Student: The target is a YlxR domain-containing protein, with this sequence: MSGRTRARACPERTCVGCRERAVKADLLRIVAIKDACVPDPRGTLPGRGAYVHPSPVCLDQAVRRRAFTRALRAPGALDTKALRQHVERTMVAEQATR

The starting nanobody, numbered sequentially along its chain, is: QVQLVESGGGLVQPGGSLRLSCAASGFTFKYAAMNWYRQVPGQGLEWVTSISTVGITAYADSVKGRFTVSRDNPKSTVSLQMNSLKPEDTGVYYCMARIYTRVRSDHWGQGTQVTVSS

Computed backbone of the complex, before any changes:
Amino acid sequence: MSGRTRARACPERTCVGCRERAVKADLLRIVAIKDACVPDPRGTLPGRGAYVHPSPVCLDQAVRRRAFTRALRAPGALDTKALRQHVERTMVAEQATR
Amino acid sequence: QVQLVESGGGLVQPGGSLRLSCAASGFTFKYAAMNWYRQVPGQGLEWVTSISTVGITAYADSVKGRFTVSRDNPKSTVSLQMNSLKPEDTGVYYCMARIYTRVRSDHWGQGTQVTVSS
Repeated sequence: MSGRTRARACPERTCVGCRERAVKADLLRIVAIKDACVPDPRGTLPGRGAYVHPSPVCLDQAVRRRAFTRALRAPGALDTKALRQHVERTMVAEQATR
Repeated sequence: QVQLVESGGGLVQPGGSLRLSCAASGFTFKYAAMNWYRQVPGQGLEWVTSISTVGITAYADSVKGRFTVSRDNPKSTVSLQMNSLKPEDTGVYYCMARIYTRVRSDHWGQGTQVTVSS
């Protein structure tokens, strides 16, 4: 009798901007440090993480909904300027790679 | 329907200048990174410059200091000022929009010819 082999799961997370599930590898992990959203592209920073598509649309949606504060259980507003700059620099850095 | 229309190409002598423009329509321009590529005769497609949704720029080494990319989000345009042009800059210049919705998509214009010749 053939048994069903369980397919390897690709870890998924929910984007806090668009609220859709995606493969974790396609999302940017964010942690709260002090009063700021800090991008964690390698997934190595300790603490609670939130995930967002590295996309200006999803960043705008997350900021408008205060989704980072909620998901990271921060006691107050989080500064997202460094996170935005990280995403925006990645857009042009990928093109510059030889 | 996404459309990108390049203009401003032409014939210019070495050392001269040209300004290329790319008019965009059919998408939310502020959510696109804009790029210029060129096809040089006998060679593959070459990246020239990019500008992010908030104006962060990068340039190929071969054009740094001579070319300047800019964007005008209210007018949905990206421009490329090309100074100190060389014969090696001859090619077809393409505008490319990398549109960041939930899924990233790339869209290309039809190109404009730049010829640098004495």

Tutor: Every structure and outcome here is a computed prediction, and no binding has been measured.

Student: In the binder's CDR1, Tyr31 rests against target Pro56, Val57 and Asp60, hydrogen-bonding to Asp60, while Ala33 meets target Met91. Is binding enhanced by Tyr31Phe/Ala33Thr?

Tutor: No, predicted binding is diminished. Phe31 loses the hydrogen bond and the Pro56 contact, and Thr33 only grazes Met91. The missing hydroxyl may matter, but so may the branched threonine. The starting design remains the current lead.

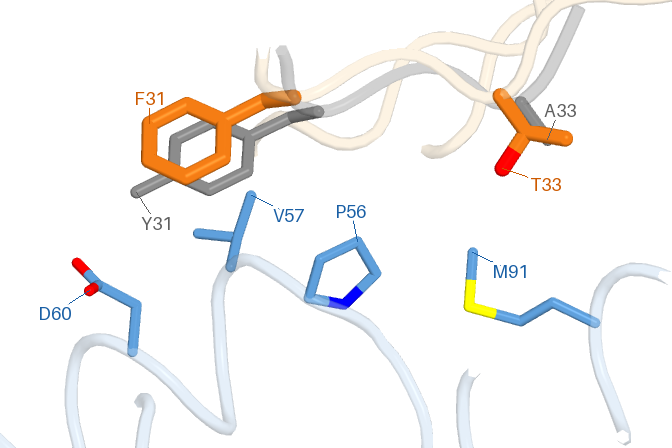
Tyr31Phe/Ala33Thr beside target Pro56, Val57, Asp60 and Met91, with old side chains gray, new ones orange and target residues blue. The close-ups each come from a single predicted structure, whose polar contacts are dashed; the text follows the consensus of the predictions, so the two can differ.

Student: In CDR2, Ser50 contacts target Val92 and Gln95, and Thr53 hydrogen-bonds to target Glu88 and touches Met91. Is Ser50Pro/Thr53Ser worse at binding than the current lead?

Tutor: No, they're predicted to be comparable, so the lead stays. The Gln95 and Met91 contacts go, but Ser53 still bonds to Glu88, suggesting that threonine's hydroxyl matters more than its methyl.

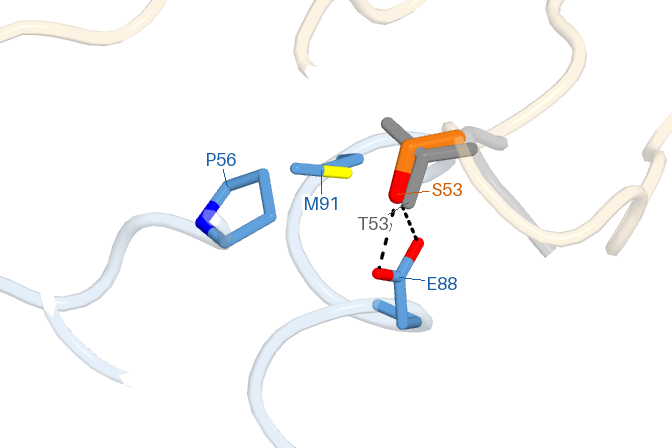
Thr53Ser with target Pro56, Glu88 and Met91.

Student: Binder Val54 lies against target Glu88 and bonds to it through the backbone. What does Val54Glu do to binding?

Tutor: It strengthens predicted binding, and this design becomes the current lead. Glu54 keeps the backbone bond and reaches target Arg84, while binder Ser52 gains contact with target Met91. Lying against a positive arginine plausibly outweighs the repulsion from Glu88.

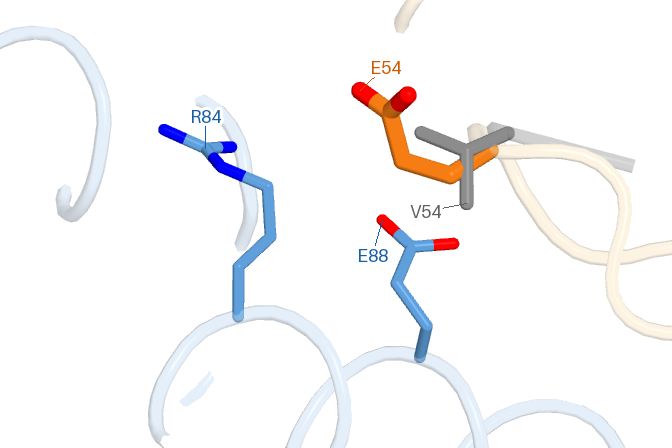
Val54Glu with target Arg84 and Glu88.

Student: Binder Ser52 hydrogen-bonds to target Glu88 and touches Met91, and Ser50 meets Val92 and Gln95. Does Ser50Gly/Ser52Gly favour or disfavour binding?

Tutor: It strongly disfavours binding in the model. Both glycines make only glancing contact, the pose shifts, and binder Tyr37 loses its hydrogen bond to target Gln95. New backbone bonds to Glu88 apparently cannot make up for the missing side chains.

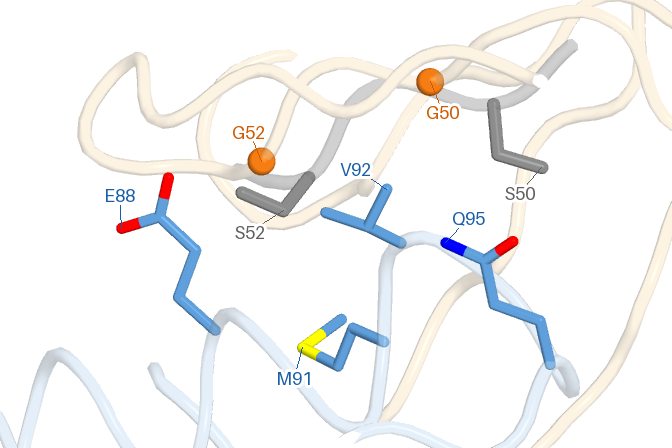
Ser50Gly/Ser52Gly with target Glu88, Met91, Val92 and Gln95.

Student: Binder Asn35 in CDR1 contacts target Gln95, and Thr101 in CDR3 brushes target Ser55 and Val57. True or false: Asn35Leu/Thr101Val would boost affinity.

Tutor: False; predicted affinity goes down. Val101 gains a backbone bond to Ser55, but the pose moves, and Leu35 and the framework's Tyr37 and Trp47 lose hold of Gln95. Leucine may suit that polar neighbour poorly, though neither mutation is tested alone.

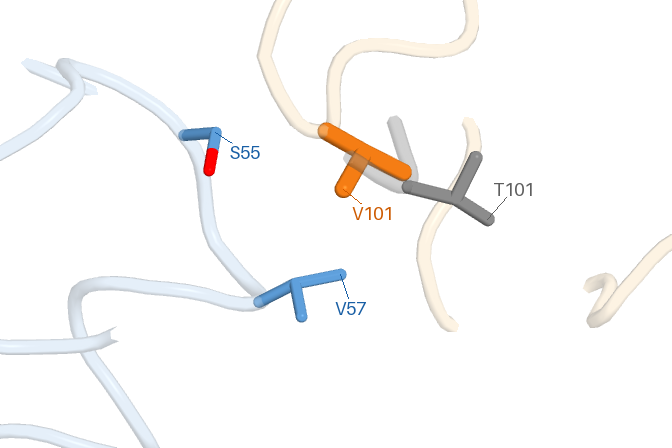
Thr101Val with target Ser55 and Val57.

Student: Binder Ile56 leans on target Glu88 and Arg89. Does Ile56Thr enhance binding?

Tutor: No, it reduces predicted binding. Thr56 merely skims target Glu88 and Val92. Charged residues have hydrocarbon stems, which the larger, nonpolar isoleucine probably covers better.

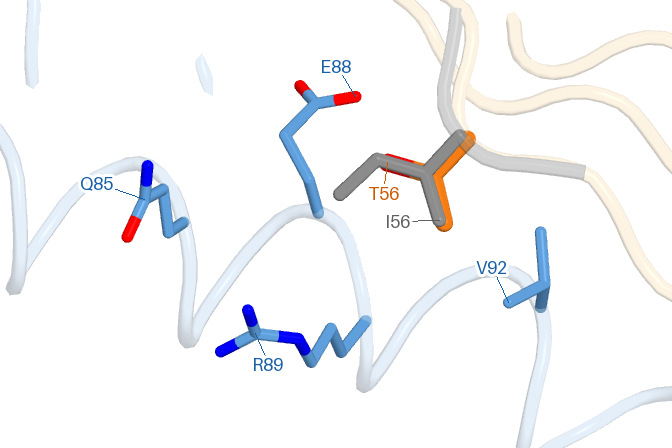
Ile56Thr with target Gln85, Glu88, Arg89 and Val92.

Student: Binder Ala58 touches target Val92, and Thr101 has light contact with Ser55 and Val57. Is binding enhanced by Ala58Leu/Thr101Ser?

Tutor: Yes, the model has it enhanced, making this the current lead. Leu58 sits against Val92, while Ser101 just brushes Val57. Fuller hydrophobic cover of Val92 is a reasonable explanation, but the credit belongs to the pair.

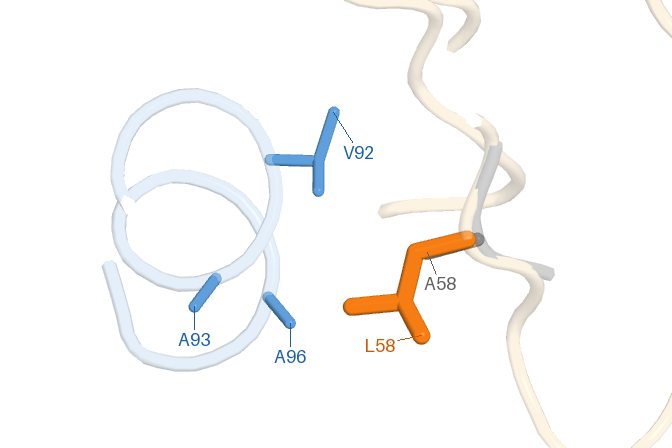
Ala58Leu with target Val92, Ala93 and Ala96.

Student: Binder Ser50 adjoins target Val92 and Gln95, and Ile51 hardly reaches Val92. Is Ser50Glu/Ile51Thr worse than the current lead?

Tutor: Yes, it's predicted to be far worse, with no reliable pose from which to read contacts. Glutamate may be too large and charged beside Val92, or losing isoleucine may unsettle CDR2.

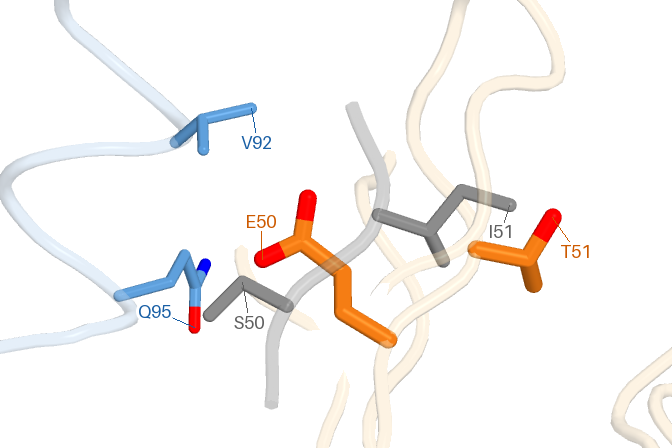
Ser50Glu/Ile51Thr with target Val92 and Gln95.

Student: Binder Tyr100 spans target Ser55, Pro56 and Met91, and Ser101 grazes Val57. What does Tyr100Leu/Ser101Tyr do?

Tutor: It greatly weakens predicted binding. Leu100 keeps Pro56 and Met91 but loses Ser55, Tyr101 makes only faint contact, and binder Ser52 leaves Met91. An aromatic ring seems more useful at 100 than at 101.

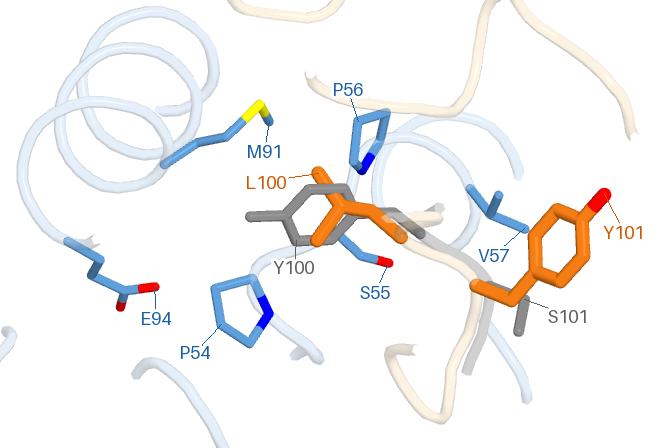
Tyr100Leu/Ser101Tyr with target Pro54, Ser55, Pro56, Val57, Met91 and Glu94.

Student: Binder Tyr31 hydrogen-bonds to target Asp60, and Ser52 to target Glu88. Does Tyr31Pro/Ser52Asn favour or disfavour binding?

Tutor: It heavily disfavours predicted binding, and the model cannot place the binder with confidence. Proline offers Asp60 no hydrogen-bond donor, and asparagine may not fit where serine does.

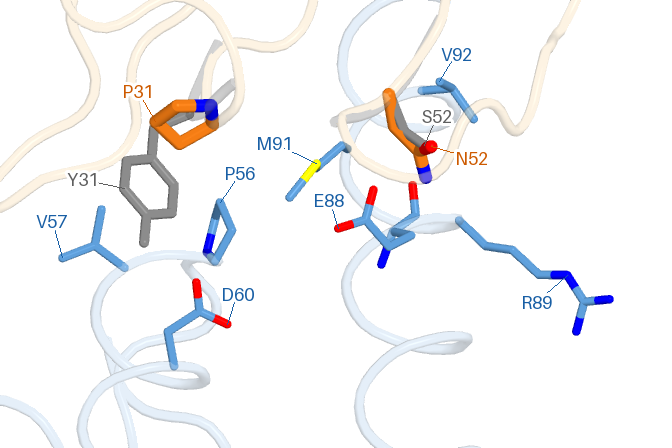
Tyr31Pro/Ser52Asn laid onto the earlier design's pose, with target residues including Pro56, Asp60 and Glu88.

Student: Binder Tyr31 covers target Pro56, Val57 and Asp60, while Ser101 skims Val57. True or false: Tyr31Phe/Ser101Glu would boost affinity.

Tutor: False; predicted affinity falls sharply. Phe31 retains Pro56 and Val57 but loses Asp60, and Glu101 hardly engages. Both designs with Phe31 lose the Asp60 bond and fare worse, which points to the hydroxyl without isolating it.

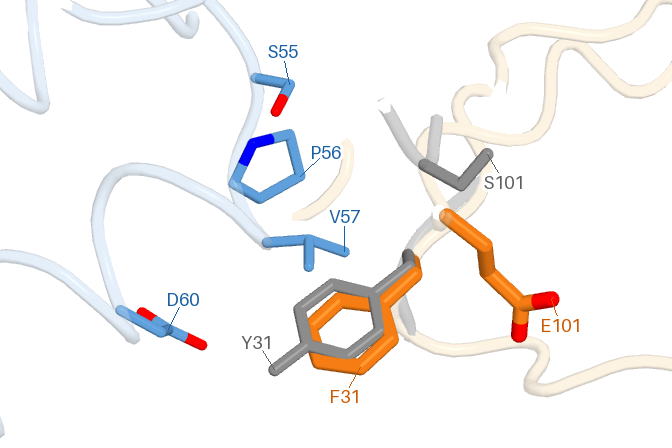
Tyr31Phe/Ser101Glu with target Ser55, Pro56, Val57 and Asp60.

Student: Binder Tyr31 and Tyr100 both touch target Pro56, with Tyr31 also bonding to Asp60 and Tyr100 reaching Met91. Does Tyr31Arg/Tyr100Phe enhance binding?

Tutor: No, it greatly reduces predicted binding, and no dependable pose emerges. Arginine could in principle pair with Asp60, but may replace a flat ring poorly. The hydroxyl lost at 100 could also contribute.

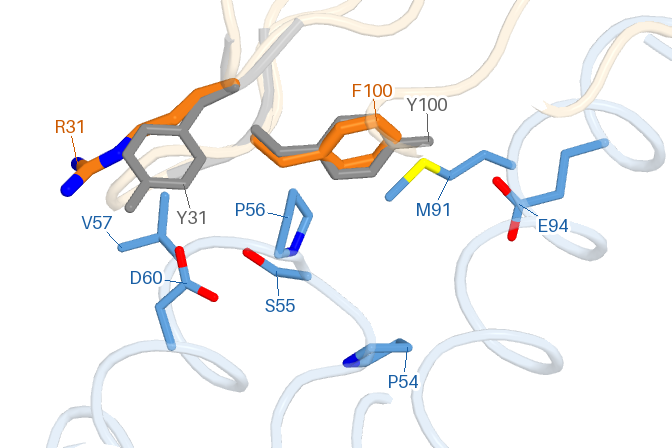
Tyr31Arg/Tyr100Phe laid onto the earlier design's pose, with target residues including Pro56, Asp60 and Met91.

Student: Binder Tyr31 and Ser52 are the hydrogen-bond partners of target Asp60 and Glu88. Is binding enhanced by Tyr31Trp/Ser52Arg?

Tutor: No, predicted binding is much diminished, and the placement is uncertain. Both replacements are bigger, so crowding may override any attraction between arginine and Glu88.

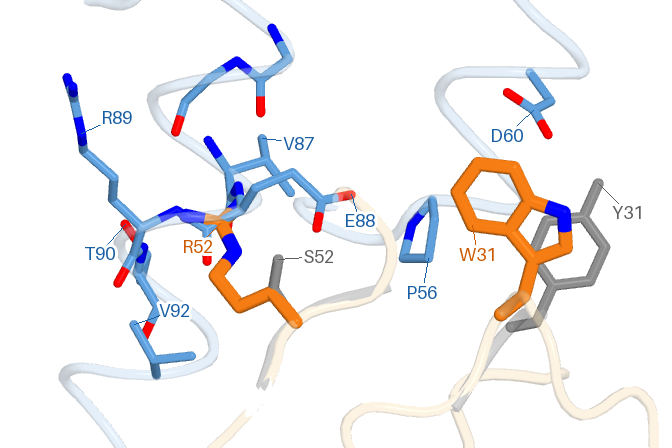
Tyr31Trp/Ser52Arg laid onto the earlier design's pose, with target residues including Pro56, Asp60, Glu88 and Val92.

Student: Binder Ser50 and Leu58 both meet target Val92, and Ser50 also touches Gln95. Is Ser50Arg/Leu58Ile worse than the current lead?

Tutor: Yes, far worse by prediction, with no trustworthy pose. Designs with either charge at 50 fare badly while compact proline is tolerated, suggesting limited room, although Ile58 may share the blame.

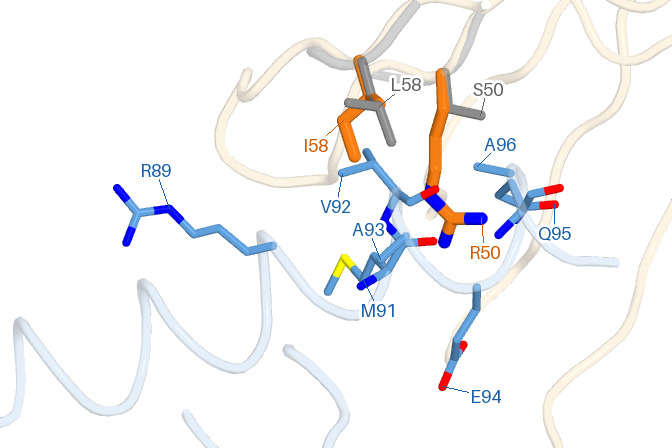
Ser50Arg/Leu58Ile laid onto the earlier design's pose, with target residues including Met91, Val92 and Gln95.

Student: Binder Thr53 sits against target Pro56 and Met91, bonding to Glu88 through both backbone and side chain. What does Thr53Lys do?

Tutor: It severely weakens predicted binding, leaving no settled pose. Since serine is tolerated here, the site probably needs a short hydroxyl-bearing residue, and lysine's complementary charge cannot compensate for its length.

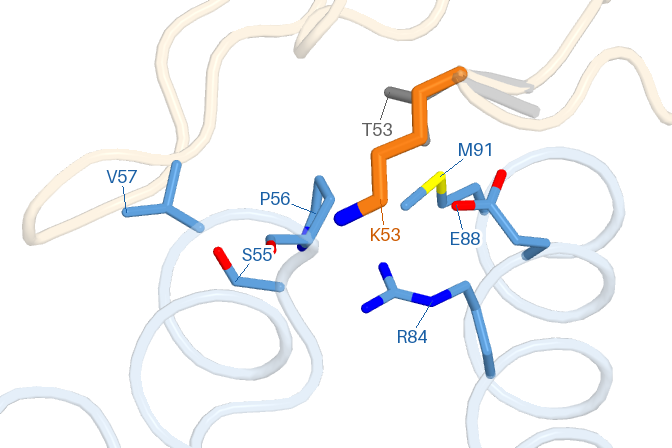
Thr53Lys laid onto the earlier design's pose, with target residues including Pro56, Glu88 and Met91.

Student: Binder Asn35 touches target Gln95, and Leu58 covers Val92. Does Asn35Asp/Leu58Arg favour or disfavour binding?

Tutor: It disfavours predicted binding. Arg58 keeps Val92 and bonds to its backbone, but Asp35 has no lasting contact, and binder Ser50 and Ile56 lose target Gln95 and Arg89, respectively. Those losses seem to outweigh the gains.

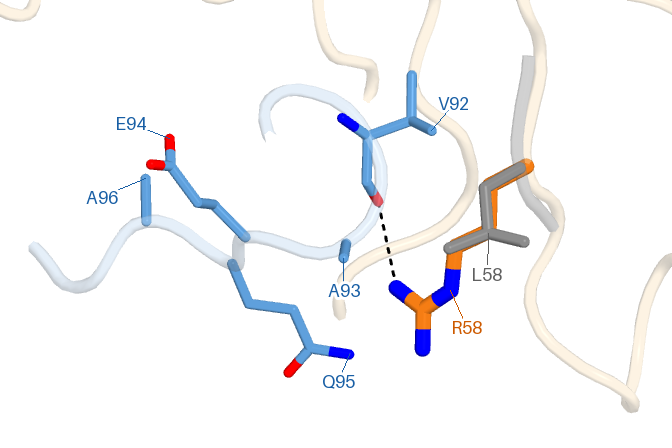
Leu58Arg with target Val92, Ala93, Glu94, Gln95 and Ala96.

Student: Binder Asn35 adjoins target Gln95, and Ser101 lightly touches Val57. True or false: Asn35Ser/Ser101Asp would boost affinity.

Tutor: False; predicted affinity stays about level, so the lead is unchanged. Ser35 gains a hydrogen bond to Gln95 as binder Tyr37 loses its own, perhaps an even trade. Asp101 still only grazes Val57, and negative charge there appears tolerable.

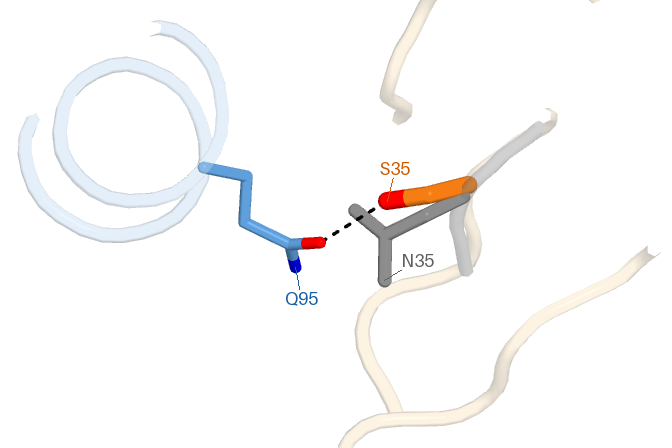
Asn35Ser with target Gln95.

Student: In CDR3, Arg98 brushes target Glu94 and Gln95, while Ser105 has no regular target contact. Does Arg98Gly/Ser105Lys enhance binding?

Tutor: Yes, it enhances predicted binding and becomes the current lead. Neither new residue holds a contact with the target, so contacts don't explain the gain; an effect on loop shape is only a guess.

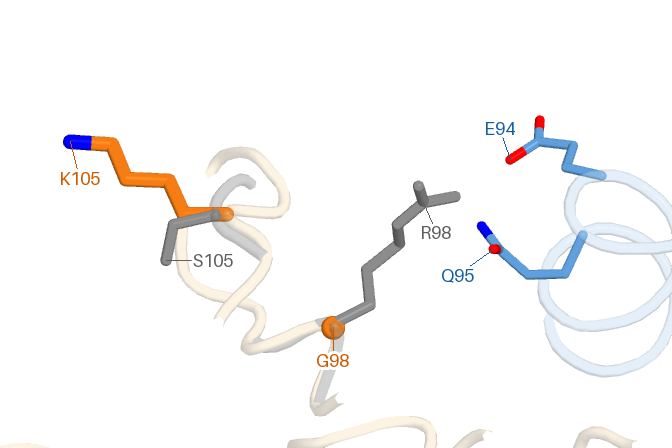
Arg98Gly/Ser105Lys with target Glu94 and Gln95.

Student: Which design is best overall?

Tutor: That one, carrying Val54Glu/Ala58Leu/Arg98Gly/Thr101Ser/Ser105Lys. It has a confidently modelled interface and is predicted to bind far better than the start: QVQLVESGGGLVQPGGSLRLSCAASGFTFKYAAMNWYRQVPGQGLEWVTSISTEGITLYADSVKGRFTVSRDNPKSTVSLQMNSLKPEDTGVYYCMAGIYSRVRKDHWGQGTQVTVSS

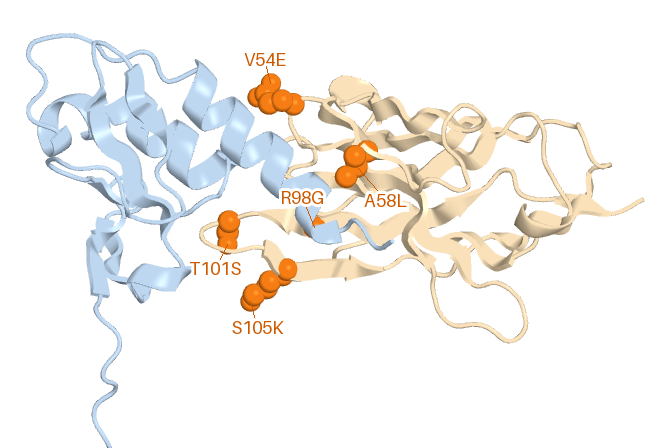
The whole final complex, with the target pale blue, the binder pale orange and side chains that differ from the start as orange spheres.

Student: What does this target want from a binder?

Tutor: The predictions favour a close fit along the target helix running from Arg84 to Gln95. Its Glu88 suits short hydroxyl side chains at binder 52 and 53, and its Arg84 suits glutamate at 54. Nonpolar Ile56 covers target Glu88 and Arg89, while Leu58 and a compact residue at 50 meet Val92. Target Gln95 is held by binder Tyr37, Trp47 and a neutral polar residue at 35.

Around target Pro56, the predictions favour tyrosines at binder 31 and 100, the first bonding to Asp60 and the second reaching Met91 alongside Ala33. Binder Ser101 makes a backbone bond to target Ser55, and Arg102, never varied, forms a salt bridge with target Glu20. Gly98 and Lys105 help as a pair, for unclear reasons.

They argue against long charged residues at 50, 52 or 53, stripping both 50 and 52 to glycine, a smaller polar residue at 56, and replacing either tyrosine. Most of that evidence comes from paired mutations, so the clearest lessons are those at 53, 54 and 56.